Q: The target is a DUF3471 domain-containing protein from an Acidobacteriota bacterium.

Target sequence: MSGFHQLRDFRYRLTVDTAVISTLNGKPRVVTIPAKSTITILDGPFNGARLVEIFWEGKTLMMFTADLKAHAELVDRKKMGISD

Starting nanobody: QVQLVESGGGLVQTGGSLRLSCAASGRTPSINFMGWFRQAPGKEREFVSSILPVGGLQFYANSVKGRFTISRDNAKNTVYLQMNSLKAEDTAVYYCAANSPKDFEVEDREDYDYWGQGTQVTVSS

Modelled complex:
């Protein structure tokens, strides 16, 4: 539990095409994030630690924690006012 | 080319149970998203349940929650629908539906690319 809270604002690069869930307007939609895409952890976990909330290309999505653990590589931590 | 083959339909009394199976076969390498729709006489085909390949996340129509359970055997590329506490309004042709990986609305019949021929479920009192 605390480990995912401490992952807030960390960015990960996906190593495979990864299916995620959008629930915009209460209607579940499968969305595929391409391999090599970068995502940001927003919150979680939810649903008995099975899901984590992520941000990708302007969208808030739910990703399986199993996919994060298996198919994501840490890039950095997104911080306010830090840029290269 | 993908084939979906449903089985397990039949006639059952109110309160009874049935288990539907859908096996996916064919040359397409990635049928990953599978679910069930149903169509009663005079009604449009409606969403019943689906299961995603990753994490086993399950979705149910409100009318079947608590009575129906979807499960998946990934090794056999087969999904199952356990239907308990059956009611007359569950009478319908049940269709297996599937997608290869793509973006789609889980409950929208128009977003599914592959369909079986259906299996009849009849619930009598």
């Amino acid at each position: 539990m605390s480990g995912f809270h401490q992952l807030r604002d960390f960015r990960y690069r996906l190593t495979v095409d990864t299916a995620v869930i959008s629930t915009l307007n209460g209607k579940p939609r499968v969305v595929t994030i391409p391999a090599k895409s970068t995502i940001t952890i927003l919150d979680g976990p939810f649903n008995g630690a099975r899901l984590v909330e992520i941000f990708w290309e302007g969208k808030t999505l739910m990703m399986f924690t199993a996919d994060l653990k298996a198919h994501a590589e840490l890039v950095d931590r997104k911080k306010m006012g830090i840029s290269d | 080319q993908v084939q979906l083959v449903e089985s397990g339909g039949g006639l059952v009394q109110t309160g009874g149970s049935l288990r539907l199976s859908c096996a996916a076969s064919g040359r397409t390498p990635s049928i990953n998203f599978m679910g069930w729709f149903r169509q009663a006489p005079g009604k449009e085909r409606e969403f019943v349940s689906s299961i995603l390949p990753v994490g086993g996340l399950q979705f149910y129509a409100n009318s079947v929650k608590g009575r129906f359970t979807i499960s998946r055997d990934n090794a056999k590329n087969t999904v199952y629908l356990q239907m308990n506490s059956l009611k007359a309004e569950d009478t319908a042709v049940y269709y297996c539906a599937a997608n290869s990986p793509k973006d789609f609305e889980v409950e929208d019949r128009e977003d599914y690319d592959y369909w079986g021929q259906g299996t009849q479920v009849t619930v009598s009192s």

A: Every structure and every effect on binding here is a computed prediction, not a measurement.

Q: With residues numbered sequentially along each chain, what does Asp103Phe/Glu105Asp in the nanobody's CDR3 do?

A: It ranks far worse, so the starting design remains the parent. There, Asp103 lies against the target's Val31 and hydrogen bonds to its Thr32 backbone, while Glu105 rests on target Arg29. The variant cannot be placed reliably. Phenylalanine's side chain cannot make that hydrogen bond and aspartate has a shorter reach than glutamate, but neither mutation can be blamed alone.

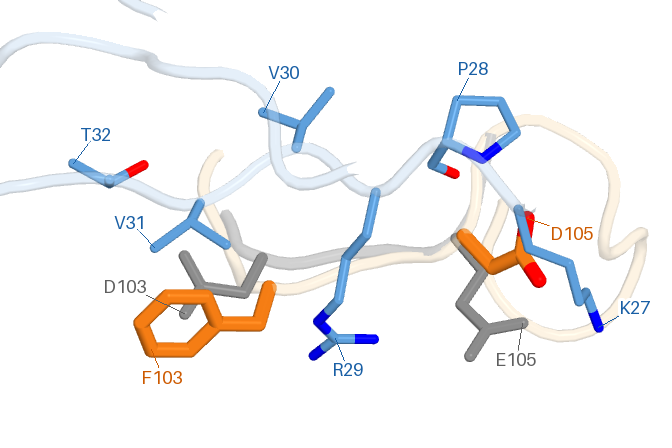
Asp103Phe/Glu105Asp is laid onto the parent's pose near target Arg29, Val31 and Thr32, with old side chains gray, new ones orange and target residues blue. These views use one predicted model apiece and draw its polar contacts as dashes; the description keeps to bonds found in a majority of the models.

Q: What about Asp111Gly, further along CDR3?

A: Predicted affinity is essentially unchanged, and the parent stays. Asp111 only grazes target Arg29, and glycine makes no lasting contact. Elsewhere, binder Phe59 takes over from Leu52 against target Ile21, and binder Val54 leaves target Phe64. The acidic side chain at 111 appears to contribute little.

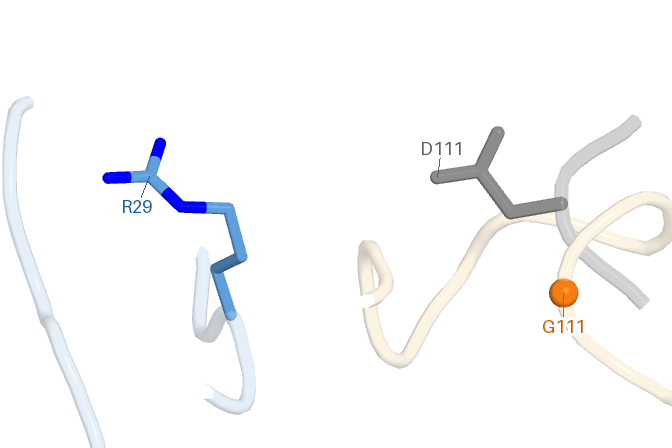
Asp111Gly is shown with target Arg29.

Q: How does Gly55Gln in CDR2 fare?

A: It ranks better and becomes the parent. Glycine hardly reaches target Phe64, whereas glutamine packs against the ring, and binder Val54 gives up its own contact there. The backbones of binder Gln55 and Gly56 also gain hydrogen bonds to target Arg50. The longer side chain may cover the aromatic surface while settling the loop where it can bond.

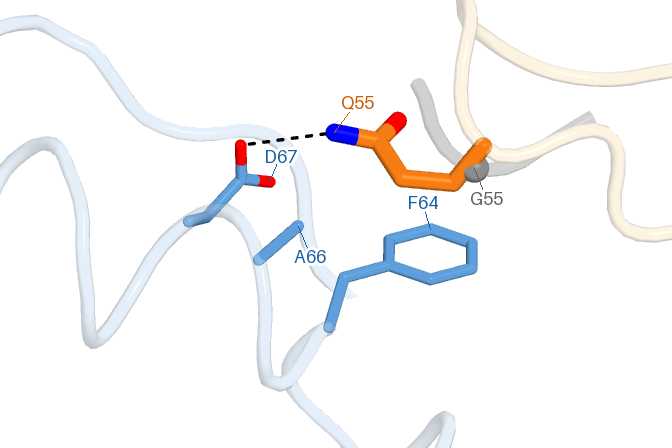
Gly55Gln is shown with target Phe64, Ala66 and Asp67.

Q: And Leu57Phe/Gln58Glu, in the same loop?

A: Predicted affinity increases, and both mutations are carried forward. Leu57 touches target Phe64, while Phe57 spreads across the target's Arg50, Leu51 and Phe64. A broad ring suits this mix of hydrophobic side chains and an arginine's flat face. Position 58 makes no consistent contact before or after, so Phe57 is the likelier contributor, although the pair is never separated.

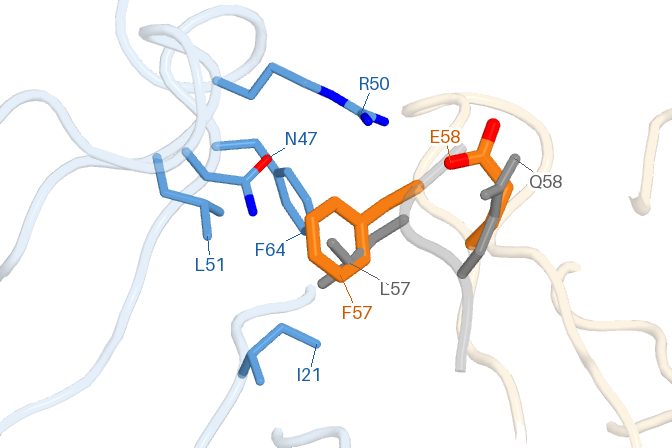
Leu57Phe/Gln58Glu is shown with target Ile21, Asn47, Arg50, Leu51 and Phe64.

Q: What happens with Glu107Asp in CDR3?

A: The variant is expected to be a weaker binder and is dropped. Glu107 leans on target Pro28, but aspartate only brushes target Lys27. Since the charge is the same, the likely cause is that the shorter side chain no longer reaches the proline ring.

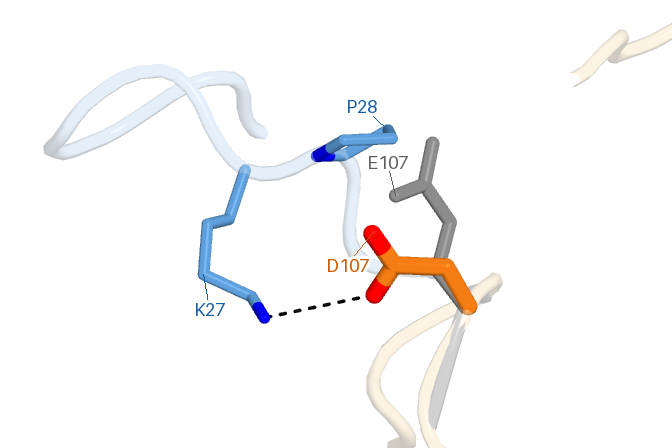
Glu107Asp is shown with target Lys27 and Pro28.

Q: Next door, what does Val106Leu do?

A: Predicted affinity decreases sharply, so the parent is kept. Val106 shares a backbone hydrogen bond with target Pro28 and sits against both that residue and target Arg29. Leucine keeps the Pro28 contacts but loses Arg29. In CDR2, Gln55 loses its packing on target Phe64 and the hydrogen bond it makes in this parent to target Asp67, while binder Leu52 replaces Phe59 at target Ile21. The larger side chain may be shifting how the whole nanobody sits.

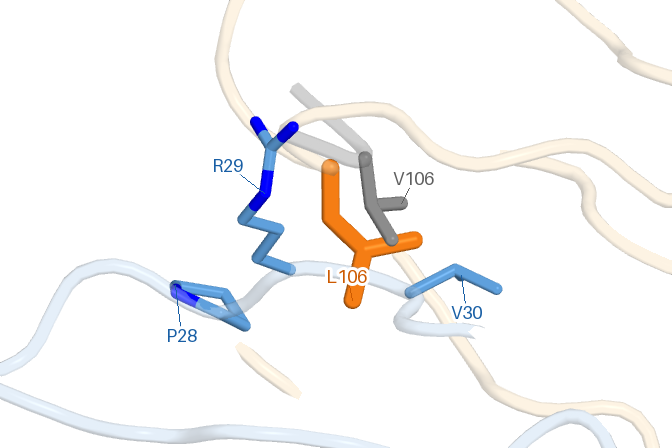
Val106Leu is shown with target Pro28, Arg29 and Val30.

Q: How does Glu107Tyr compare with the parent?

A: It ranks about the same, and Glu107 is retained. Tyrosine rests on target Pro28 just as glutamate does. Taken with the aspartate result, this suggests that position 107 needs enough length to reach the proline and has little need of a negative charge.

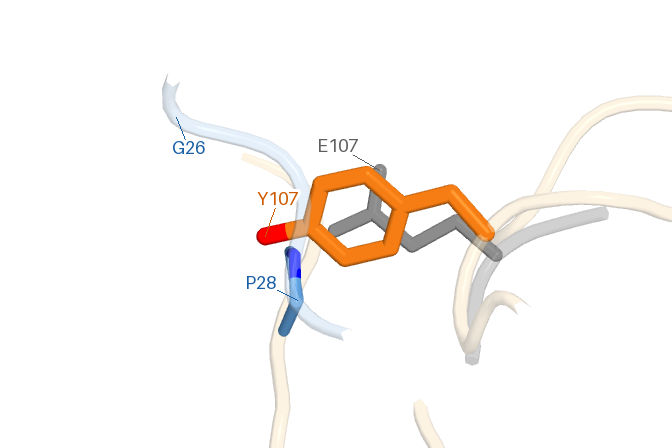
Glu107Tyr is shown with target Gly26 and Pro28.

Q: What comes of Glu105Gly, also in CDR3?

A: This design is expected to be a stronger binder, and it becomes the parent. Glu105 lies along target Arg29, whereas glycine only skims the target's Pro28 and Arg29, so the local contacts do not explain the gain. Binder Phe57 does pick up a contact with target Ile21. Possibly glycine's backbone freedom lets the loops settle more comfortably.

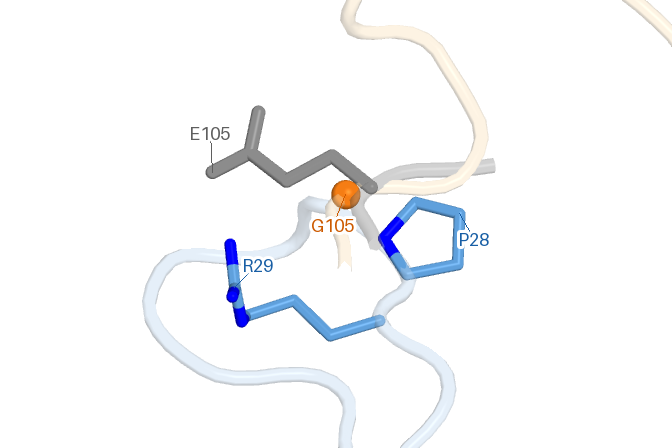
Glu105Gly is shown with target Pro28 and Arg29.

Q: And its neighbor, with Phe104Thr?

A: That ranks worse and is not kept. Both residues make a backbone-to-backbone hydrogen bond with target Val30, but only phenylalanine also packs against the valine. Binder Leu52 gains a contact with that valine, while binder Lys102 loses its backbone hydrogen bond to target Thr32. Small, polar threonine probably covers this hydrophobic spot less well than a ring does.

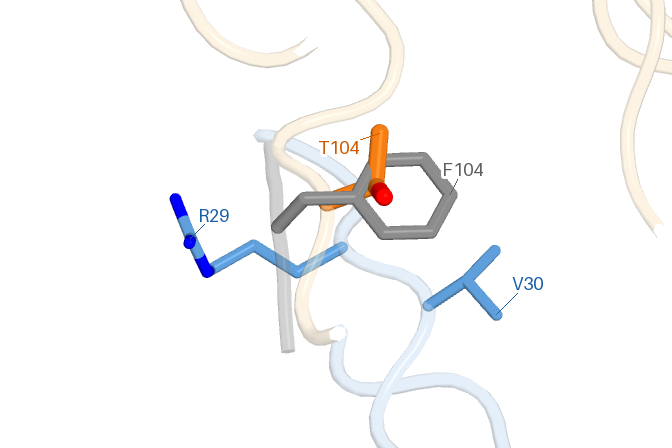
Phe104Thr is shown with target Arg29 and Val30.

Q: Back in CDR2, what is the effect of Gln55Pro?

A: Predicted affinity decreases greatly, and the parent stands. Gln55 covers target Phe64 and hydrogen bonds to target Asp67, while proline makes only glancing contact with Phe64. Binder Asp103 also trades its bond to the target's Thr32 backbone for a salt bridge with target Lys59. New packing, of binder Phe33 on target Ala19 and binder Leu52 on target Val30, does not compensate. Proline has no hydrogen bond donor and restricts the backbone, and either could account for the loss.

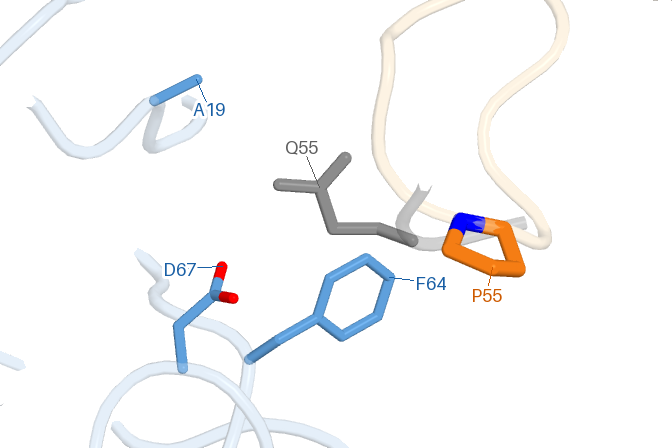
Gln55Pro is shown with target Ala19, Phe64 and Asp67.

Q: What if it comes with a CDR3 mutation, as Gln55Pro/Pro101Asp?

A: The pair ranks far worse than the parent and is discarded. In the parent, Gln55 engages the target's Phe64 and Asp67, and Pro101 lightly touches its Thr32. The variant has no dependable pose from which to read new contacts. Gln55Pro is already very costly alone, so the effect of Pro101Asp is unknown.

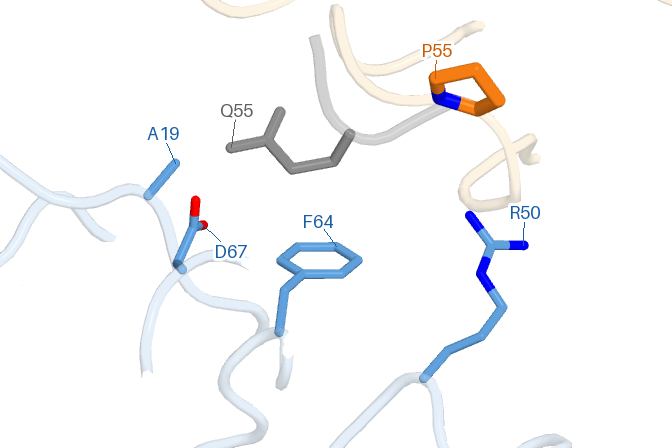
Gln55Pro is laid onto the parent's pose beside target Ala19, Arg50, Phe64 and Asp67.

Q: How about Phe33Leu/Gln55Pro, which brings in CDR1?

A: A much weaker binder is expected, and neither mutation is adopted. The parent's Phe33 sits against target Val30, so this round alters that contact along with those of Gln55. Again the variant's placement is too uncertain to interpret, and it does not show whether leucine alone would serve at 33.

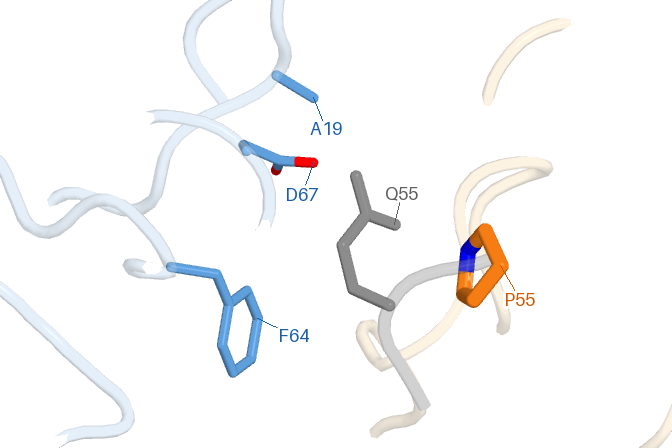
Gln55Pro from this pair is shown with target Ala19, Phe64 and Asp67.

Q: What does Pro29Phe/Gln55Pro give?

A: It ranks far worse, leaving the parent in place. Binder position 29, in CDR1, makes no stable contact as either proline or phenylalanine. Pro55 merely grazes the target's Arg50 and Phe64 and lacks the bond to its Asp67, and binder Lys102 loses its backbone bond to target Thr32. The result is consistent with the cost of Gln55Pro alone.

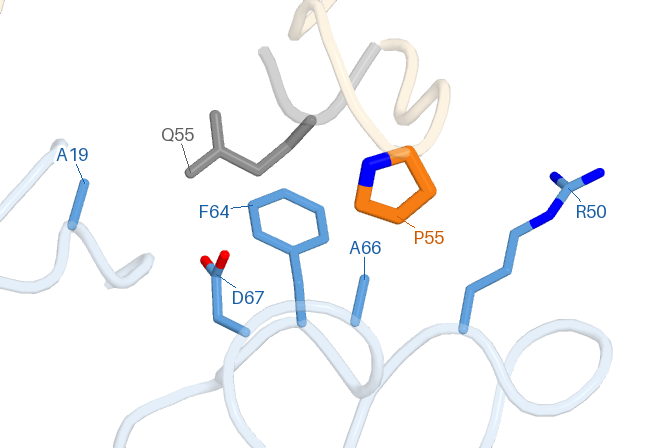
Gln55Pro is shown with target Ala19, Arg50, Phe64, Ala66 and Asp67.

Q: And Gln55Pro/Asp113Ala?

A: There is a large decrease in predicted affinity, and the parent is unchanged. Asp113, in CDR3, has no persistent target contact to lose, and no trustworthy pose emerges for the variant. Losing Gln55's contacts with target Phe64 and Asp67 could be explanation enough, so little can be said about Asp113Ala.

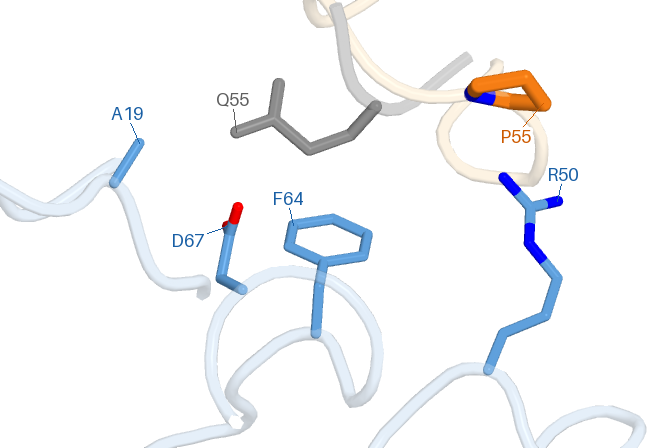
Gln55Pro is overlaid on the parent's pose with target Ala19, Arg50, Phe64 and Asp67.

Q: How does Val106Leu behave now that the parent carries Gly105?

A: It again ranks far worse, and valine stays. This time leucine keeps the backbone bond to target Pro28 and the packing on the target's Pro28 and Arg29, and also reaches its Val30. Binder Asp108 gains a salt bridge with target Arg29 as well. However, binder Phe57 and Phe59 both come off target Ile21. In both leucine rounds CDR2 loses contacts, which suggests that extra bulk at 106 disturbs the fit across the interface.

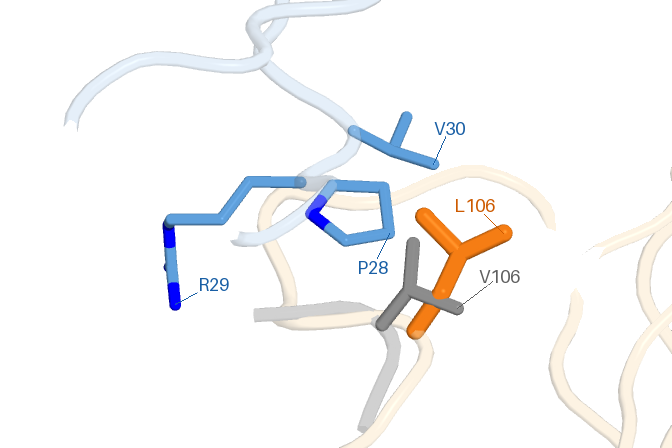
Val106Leu is shown beside target Pro28, Arg29 and Val30.

Q: What about Phe33Trp/Phe59Ala, spanning CDR1 and CDR2?

A: It is expected to be a far weaker binder and is set aside. Trp33 keeps the contact with target Val30 and adds target Ile21, but Ala59 loses phenylalanine's packing on the target's Ile21 and Pro28. Binder Phe57 also leaves that isoleucine and binder Lys102 loses its bond to target Thr32, although binder Asp111 gains a salt bridge with target Arg29. Removing one ring may leave a hydrophobic gap, or enlarging the other may crowd the site, and this round cannot tell them apart.

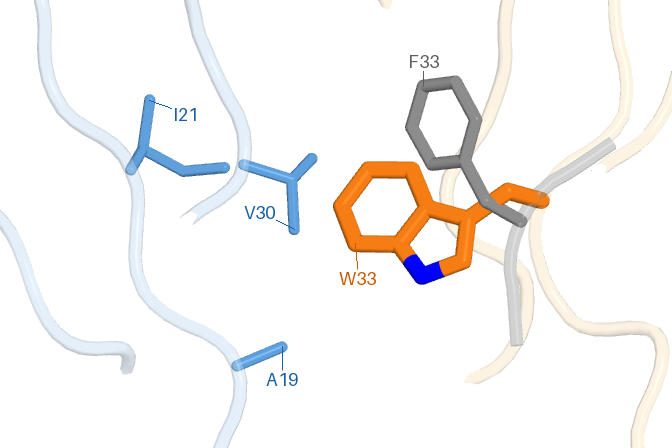
Phe33Trp is shown with target Ala19, Ile21 and Val30.

Q: What does Ser30Ile in CDR1 do?

A: Predicted affinity decreases, so serine is kept. Neither residue holds a contact with the target, and direct contacts do not explain the result. Elsewhere, binder Phe57 loses target Ile21 while binder Asp111 forms a salt bridge with target Arg29. The bulkier side chain may act indirectly through the shape of the loop.

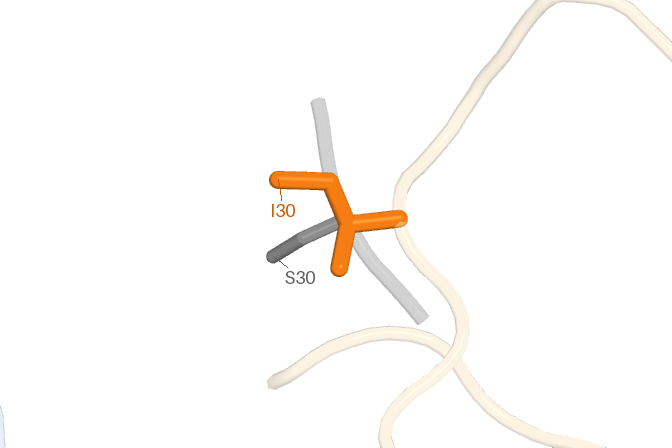
Ser30Ile is shown with no target residue close enough to be drawn.

Q: Which design is best overall?

A: The one carrying Gly55Gln/Leu57Phe/Gln58Glu/Glu105Gly. It ranks far better than the start, and its interface is predicted with moderate confidence.

Final nanobody: QVQLVESGGGLVQTGGSLRLSCAASGRTPSINFMGWFRQAPGKEREFVSSILPVQGFEFYANSVKGRFTISRDNAKNTVYLQMNSLKAEDTAVYYCAANSPKDFGVEDREDYDYWGQGTQVTVSS

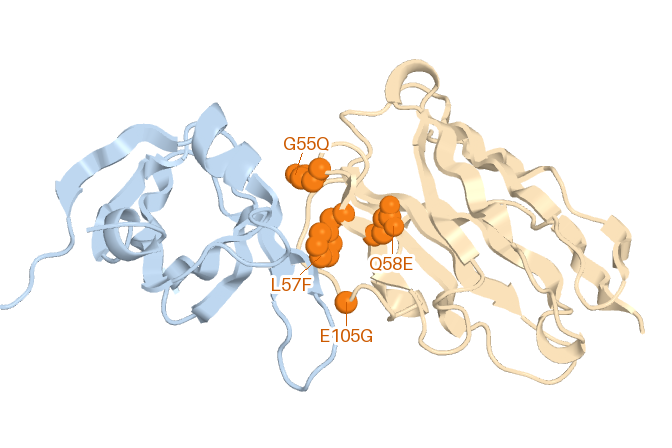
The whole final complex is shown with the target pale blue, the binder pale orange and the side chains that differ from the start as orange spheres.

Q: What does this target want from a binder?

A: The predictions favor two areas of contact working together. In one, CDR3 runs along the target from Pro28 to Thr32, held by hydrogen bonds from binder Lys102, Asp103, Phe104 and Val106. The preferred side chains are a ring at 104 over target Val30, a compact valine at 106, and something long enough at 107 to reach target Pro28, such as glutamate or tyrosine. Glycine is favored over glutamate at 105.

In the other, CDR2 covers the target's hydrophobic Ile21, Leu51 and Phe64. The predictions favor glutamine at 55, which packs on target Phe64 and bonds to target Asp67, while the Gly56 backbone bonds to target Arg50. The top-ranked design fills out this surface with binder Leu52, Phe57 and Phe59, and places CDR1's Phe33 on target Val30.

The predictions disfavor proline at 55, leucine at 106, threonine at 104, aspartate at 107 and isoleucine at 30, as well as the pairs Asp103Phe/Glu105Asp and Phe33Trp/Phe59Ala. New salt bridges to target Arg29 or Lys59 appear only in designs that rank worse, so they seem a poor trade for keeping both loops seated.